Interviewer: The target is ubiquitinyl hydrolase 1, possibly just one domain of it, and the site spans helices, strands and loops. The binder is a nanobody.

Target sequence: MPHWECAIEGDTDRFDRVEDLIIHQATEHERIECQVCGTVLPDGYFAIRHAFDEHSRAEYVRAYDATSDEVRRREKIKEAIEDEADINEVIDRLEGNGPRA

Starting nanobody: EVQLVESGGGVVQPGGSLRLSCAASGFIVEDAIMYWYRQAAGIERELIASINILGETNYADSVKGRFTISRDNSENTMYLQMNSLRAEDTGLYYCVKNPKNKSPFVYPSGPKHWGQGTLVTVSS

In silico complex, binder last:
């Protein structure tokens, strides 16, 4: 039952497997810049993971001008993805399988 | 409203120094990623220095070791100290602020905010 929606830039594509969502986000949308540190990242899950794994909640709030509810909501999205996803599969598919240039 | 006003450009001999200033309003400089870009005639804009909210800096290879980006929270101002200037450093120097994006996941980034530029001319 598809329950994952892309949501980047109004994209309404849906996916049964969360791994397919993450790969779609990383490959079909422009890379983004973390507003805390400037690291350029795939949009979607990897951008959220980076923000929460690499930065404090206070840094997130400063950089994104975010409310506590917004931070909590995004953290719950990250957790929901990680609870379901085989992240190693995603990384393997992204690192080993891209067409040349 | 975000406003960025550069100053400190001028004419200088090779080997000389200049300090550029970027006075910011509408936001706190320390809460944003800030950049210096330059544009020489007939060339695309080049990112030469950045400072993130953690205070970490990055430089283009062409300026590393000669240029230093910094900021002063009490004056809400960013600086570019330029030493050992070369003719190739001639160009229009822009102060730039990252776009504000409330979500790394859902909303697209807006455009960066650019100042008007300040001209640096390095000539003998």
């Amino acid at each position: 039952m598809p329950h994952w929606e892309c949501a980047i830039e109004g994209d309404t594509d849906r996916f049964d497997r969360v791994e397919d969502l993450i790969i779609h986000q990383a490959t079909e949308h422009e890379r983004i810049e973390c507003q805390v540190c400037g690291t350029v990242l795939p949009d979607g899950y990897f951008a959220i993971r980076h923000a929460f794994d690499e930065h404090s909640r206070a840094e997130y709030v400063r950089a994104y001008d975010a409310t506590s509810d917004e931070v909590r909501r995004r953290e719950k999205i990250k957790e929901a993805i990680e609870d379901e996803a085989d992240i190693n599969e995603v990384i393997d598919r992204l690192e080993g399988n891209g067409p040349r240039a | 409203e975000v406003q960025l006003v550069e100053s400190g450009g001028g004419v200088v001999q090779p080997g000389g120094s200049l300090r550029l200033s970027c006075a910011a309003s509408g936001f706190i400089v320390e809460d944003a990623i800030m950049y210096w870009y330059r544009q020489a005639a007939g060339i695309e804009r080049e990112l030469i220095a950045s400072i993130n909210i953690l205070g970490e800096t990055n430089y283009a290879d062409s300026v590393k070791g000669r240029f230093t980006i910094s900021r002063d929270n009490s004056e809400n101002t960013m600086y570019l100290q330029m030493n050992s200037l070369r003719a190739e450093d001639t160009g229009l120097y822009y102060c730039v602020k990252n776009p504000k994006n409330k979500s790394p996941f859902v909303y697209p980034s807006g455009p960066k905010h650019w100042g008007q530029g300040t001209l640096v001319t390095v000539s003998s």

How should I read the comparisons?

Designer: Each step edits the baseline, the best design so far. All structures and outcomes are computed, with no experimental test behind them. Numbering is sequential along each chain, without an antibody scheme.

Interviewer: What does isoleucine 33 to glutamine do in CDR1?

Designer: Ile33 rests against target Gln35. The variant ranks worse and has no reliable pose, so the reason is unclear.

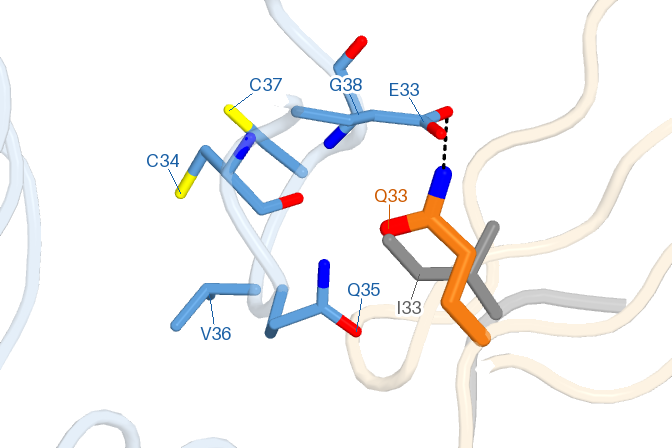
Isoleucine 33 to glutamine near target Gln35, with the old side chain gray, the new orange and target residues blue. These views use one predicted model apiece and draw its polar contacts as dashes; the discussion ignores those that don't recur across predictions.

Interviewer: And lysine 102 to glutamine, in CDR3?

Designer: Lys102 forms a salt bridge with target Asp65 and hydrogen-bonds to its backbone. Glutamine is predicted to bind worse. Its placement is uncertain, but losing the positive charge plausibly matters.

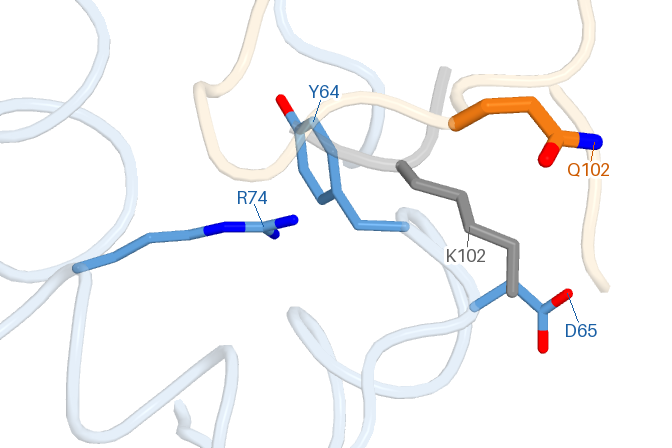
Lysine 102 to glutamine near target Asp65.

Interviewer: What about isoleucine 33 to tryptophan with leucine 54 to threonine?

Designer: Ile33 touches target Gln35, while Leu54 in CDR2 meets target Val36 and Glu59. The pair ranks worse. Without a dependable pose, I cannot separate added bulk from lost hydrophobic packing.

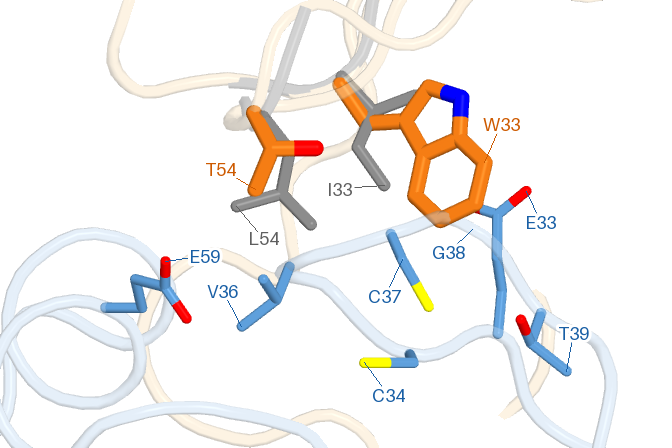
Isoleucine 33 to tryptophan and leucine 54 to threonine near target Val36 and Glu59.

Interviewer: Isoleucine 53 to valine with serine 103 to glycine?

Designer: Ile53 pairs backbones with target Val36 and touches Val36, Arg62 and Ala63; Ser103 hydrogen-bonds to target Arg74. This is a better predicted binder and becomes the baseline. Val53 keeps the Val36 contacts, while Gly103 only grazes the target. Glycine may help CDR3 settle, though either edit could be responsible.

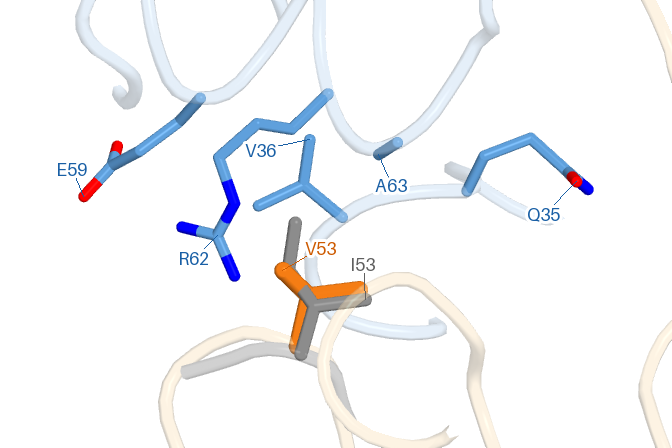
Isoleucine 53 to valine near target Val36, Arg62 and Ala63.

Interviewer: How does asparagine 98 to aspartate fare?

Designer: Asn98 hydrogen-bonds to target Gln35. Aspartate ranks far worse, with no trustworthy pose. It removes a hydrogen-bond donor, and its charge may repel target Glu33.

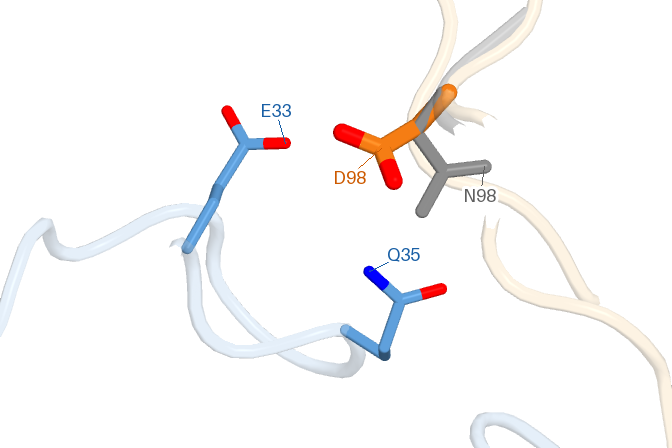
Asparagine 98 to aspartate near target Glu33 and Gln35.

Interviewer: And phenylalanine 105 to methionine?

Designer: Phe105 in CDR3 lies against target Gly44, Ile48 and Ile77. Methionine is predicted to bind better and is carried forward. It keeps Gly44 and Ile48, reaches target Ile8, and bonds through its backbone to target Asp43. A flexible chain may fit this hydrophobic patch better than a rigid ring, although hydrogen bonds also shift elsewhere in the loop.

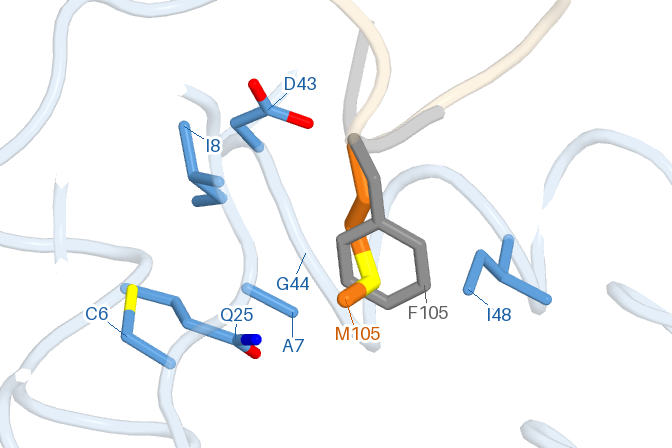
Phenylalanine 105 to methionine near target Ile8, Asp43, Gly44 and Ile48.

Interviewer: What happens with isoleucine 33 to leucine?

Designer: Ile33 still touches target Gln35. Leucine ranks about the same, so isoleucine stays. Packing moves to target Glu33 and Gly38, apparently an even trade.

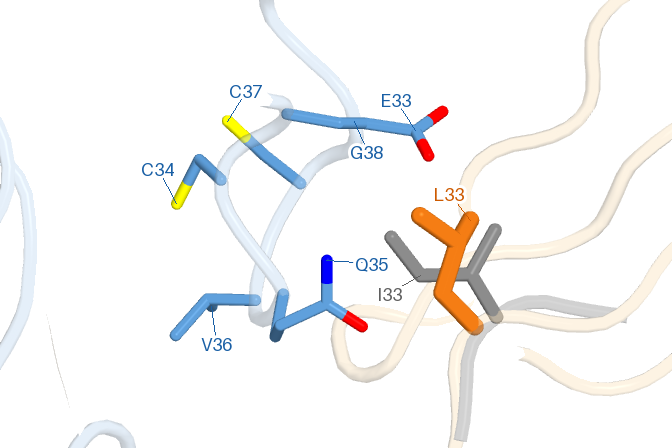
Isoleucine 33 to leucine near target Glu33, Gln35 and Gly38.

Interviewer: Aspartate 31 to leucine with tyrosine 107 to phenylalanine?

Designer: Asp31 makes a salt bridge with target Arg62, and Tyr107 leans on target Glu9. The result is a far poorer predicted binder. Both replacements still touch their partners, but the salt bridge disappears. That is the likelier cause, though the edits are not separated.

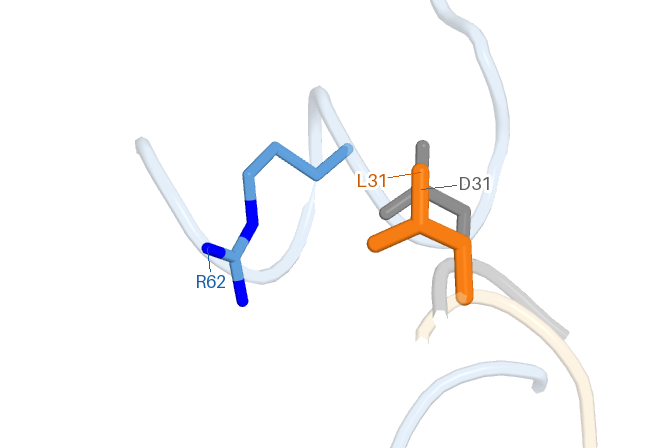
Aspartate 31 to leucine near target Arg62.

Interviewer: What about asparagine 52 to methionine?

Designer: Asn52 in CDR2 sits against target Cys37 and hydrogen-bonds to its backbone. Methionine ranks far worse and cannot be placed confidently. Its longer, nonpolar chain probably cannot replace that bond.

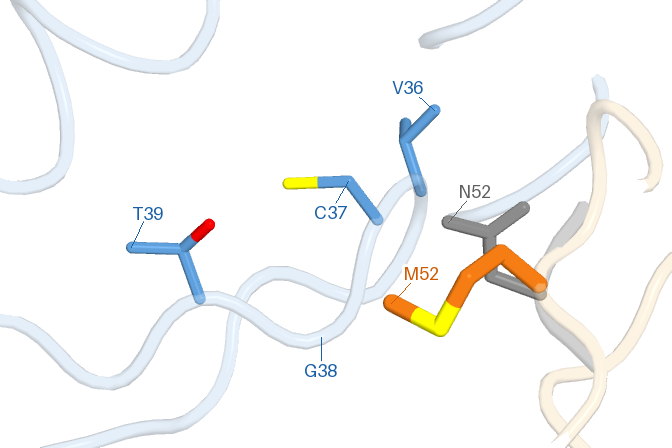
Asparagine 52 to methionine near target Cys37.

Interviewer: And glycine 103 to tryptophan?

Designer: Gly103 only brushes target Tyr60 and Tyr64. Tryptophan is predicted to bind worse. It packs widely, including on those tyrosines and target Glu70 and Arg74, but binder Lys100 loses its bond to the target's Ala63 backbone. The bulk may displace the loop.

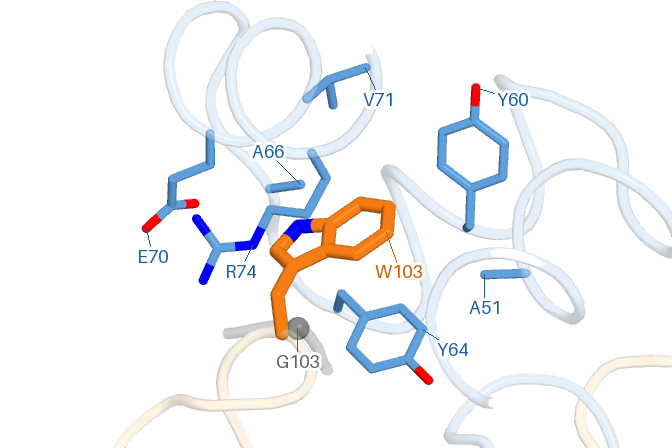
Glycine 103 to tryptophan near target Tyr60, Tyr64, Glu70 and Arg74.

Interviewer: How about valine 53 to serine?

Designer: Val53 has both packing and a backbone bond with target Val36. Serine ranks worse. It keeps that bond and adds another, but loses the packing, suggesting that nonpolar contact is worth more here.

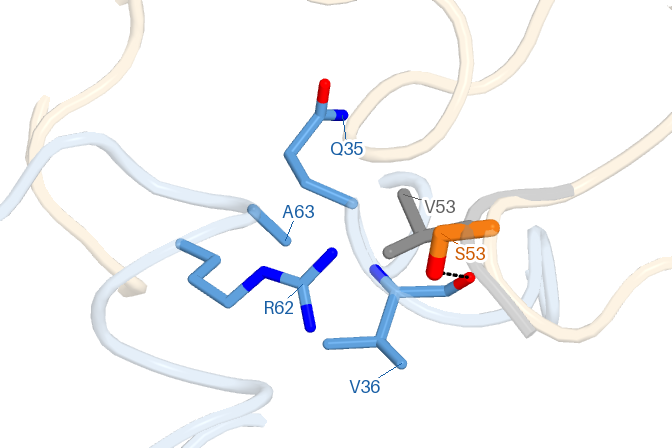
Valine 53 to serine near target Val36.

Interviewer: Proline 99 to alanine with glycine 103 to arginine?

Designer: Pro99's backbone bonds to target Gln35, and Gly103 makes little contact. The pair ranks far worse. Ala99 keeps the bond and Arg103's backbone bonds to target Arg74, but binder Pro104 loses target Ala47 and Ile48, and binder Met105 loses target Ile8. Either edit might unseat this hydrophobic stretch.

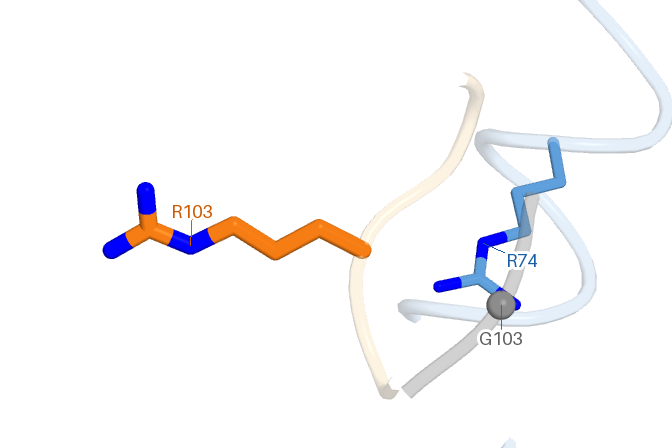
Glycine 103 to arginine near target Arg74.

Interviewer: Glycine 110 to alanine with lysine 112 to tyrosine?

Designer: Neither CDR3 residue touches the target consistently. The variant is predicted to bind better, and both edits join the baseline. Tyr112 hydrogen-bonds to target Glu33, and binder Asn101 gains a bond to target Gln35 as binder Pro99 loses one. Tyrosine's reach may explain the gain, but Ala110, still without steady contact, could help shape the loop.

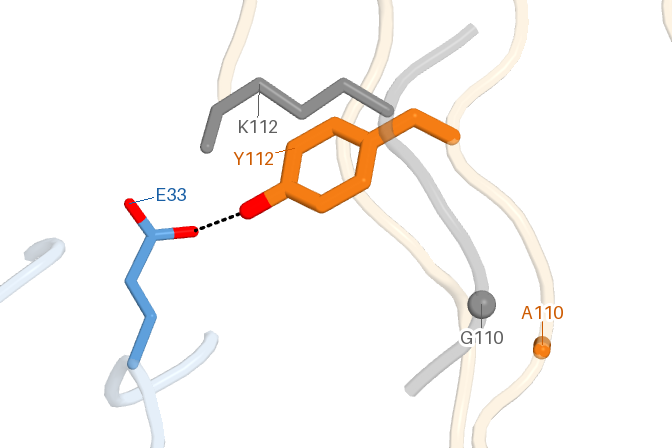
Glycine 110 to alanine and lysine 112 to tyrosine, with target Glu33.

Interviewer: What of glutamate 30 to lysine with tyrosine 35 to asparagine?

Designer: Binder Glu30 bonds through its backbone to target Arg62, and Tyr35 hydrogen-bonds to target Glu33. This is a far poorer predicted binder. Lys30 keeps its bond but brings positive charge near Arg62, while the shorter Asn35 loses steady contact. Both could contribute.

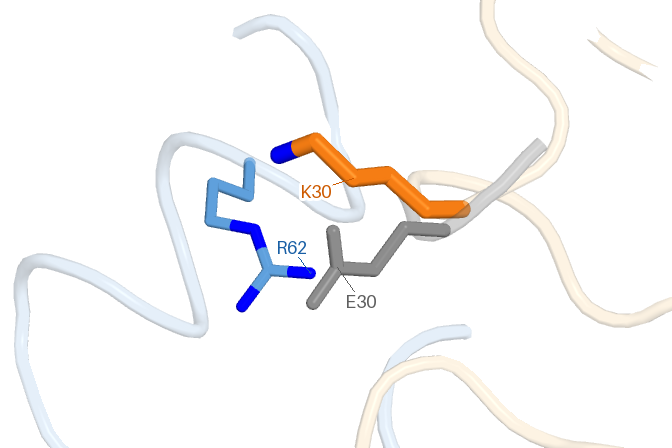
Glutamate 30 to lysine near target Arg62.

Interviewer: And glycine 103 to isoleucine?

Designer: Gly103 skims target Tyr60, Tyr64 and Arg74. Isoleucine ranks far worse. It touches target Glu70 and Arg74, but binder Asn101 and Lys102 lose hydrogen bonds to target Gln35 and Asp65. As with tryptophan, bulk seems to disturb the neighbours.

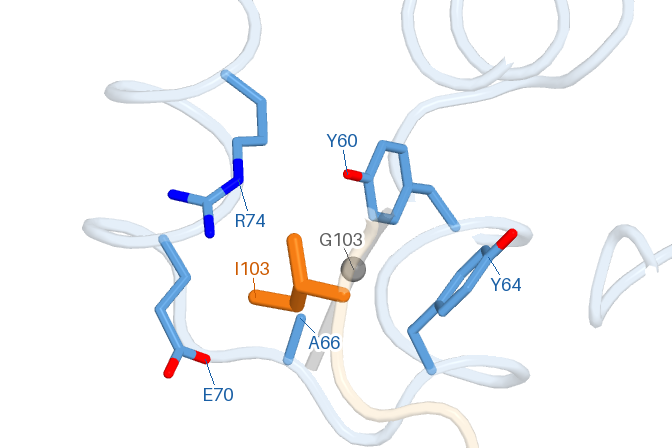
Glycine 103 to isoleucine near target Glu70 and Arg74.

Interviewer: Aspartate 31 to glycine with isoleucine 33 to proline?

Designer: Asp31 pairs with target Arg62, and Ile33 now touches target Gln35 and Val36. The variant is predicted to bind far worse. It adopts a different pose, with these residues facing the target's Glu28 to Arg31 stretch. Losing the salt bridge or reshaping CDR1 could explain the move.

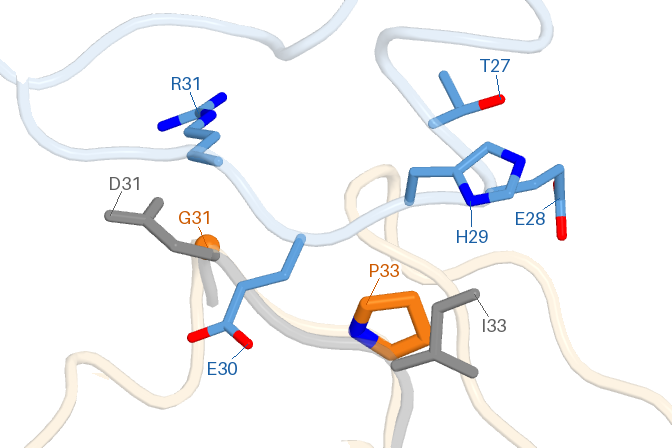
Aspartate 31 to glycine and isoleucine 33 to proline, with target Thr27 through Arg31.

Interviewer: Asparagine 52 to methionine with proline 99 to threonine?

Designer: Asn52 holds the target's Cys37 backbone, while Pro99 scarcely meets target Gln35. This ranks far worse, without a reliable pose. Methionine alone did similar harm earlier, so it may be enough to explain this.

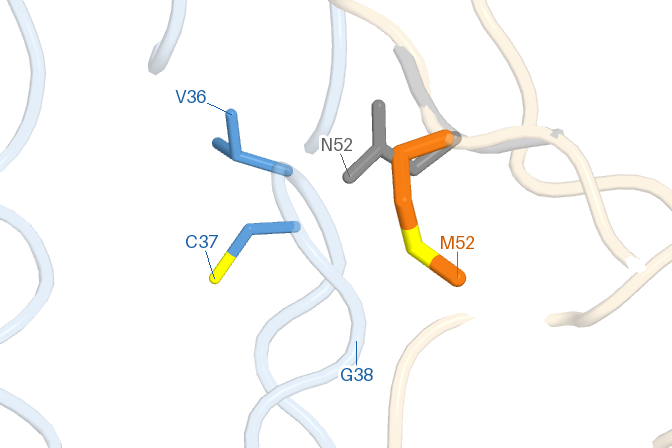
Asparagine 52 to methionine near target Val36, Cys37 and Gly38.

Interviewer: Which design is best overall?

Designer: The one carrying Val53, Gly103, Met105, Ala110 and Tyr112. It ranks far better than the start, and its interface is confidently predicted.

Final nanobody: EVQLVESGGGVVQPGGSLRLSCAASGFIVEDAIMYWYRQAAGIERELIASINVLGETNYADSVKGRFTISRDNSENTMYLQMNSLRAEDTGLYYCVKNPKNKGPMVYPSAPYHWGQGTLVTVSS

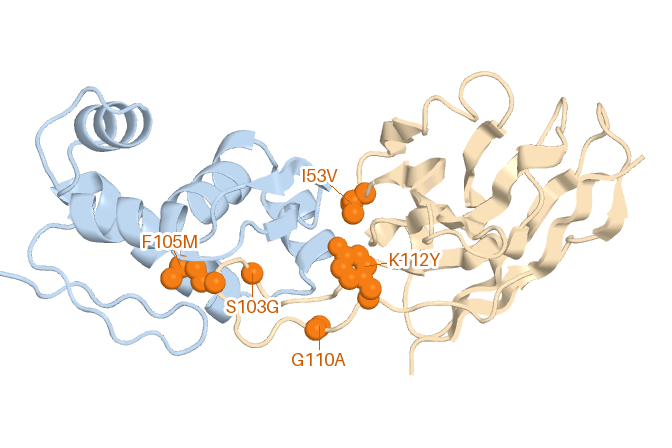
The final complex, with the target pale blue, the binder pale orange and side chains that differ from the start as orange spheres.

Interviewer: So what does this target want from a binder?

Designer: The predictions favor complementary charges, with binder Asp31 facing target Arg62 and binder Lys102 facing target Asp65. Along the target's Glu33 to Cys37 stretch, they favor neutral hydrogen-bonding side chains at binder positions 52 and 98, probably tyrosines at 35 and 112, and moderately sized aliphatic residues at 33, 53 and perhaps 54. In CDR3, they favor glycine at 103, followed by Pro104 and a flexible, hydrophobic Met105 against the patch around target Ile48.

They disfavor bulk at binder position 103, negative charge at 98, polar replacements at 33 or 53, and possibly positive charge at 30. Extra contacts seem not to pay when they cost the neighbouring residues theirs.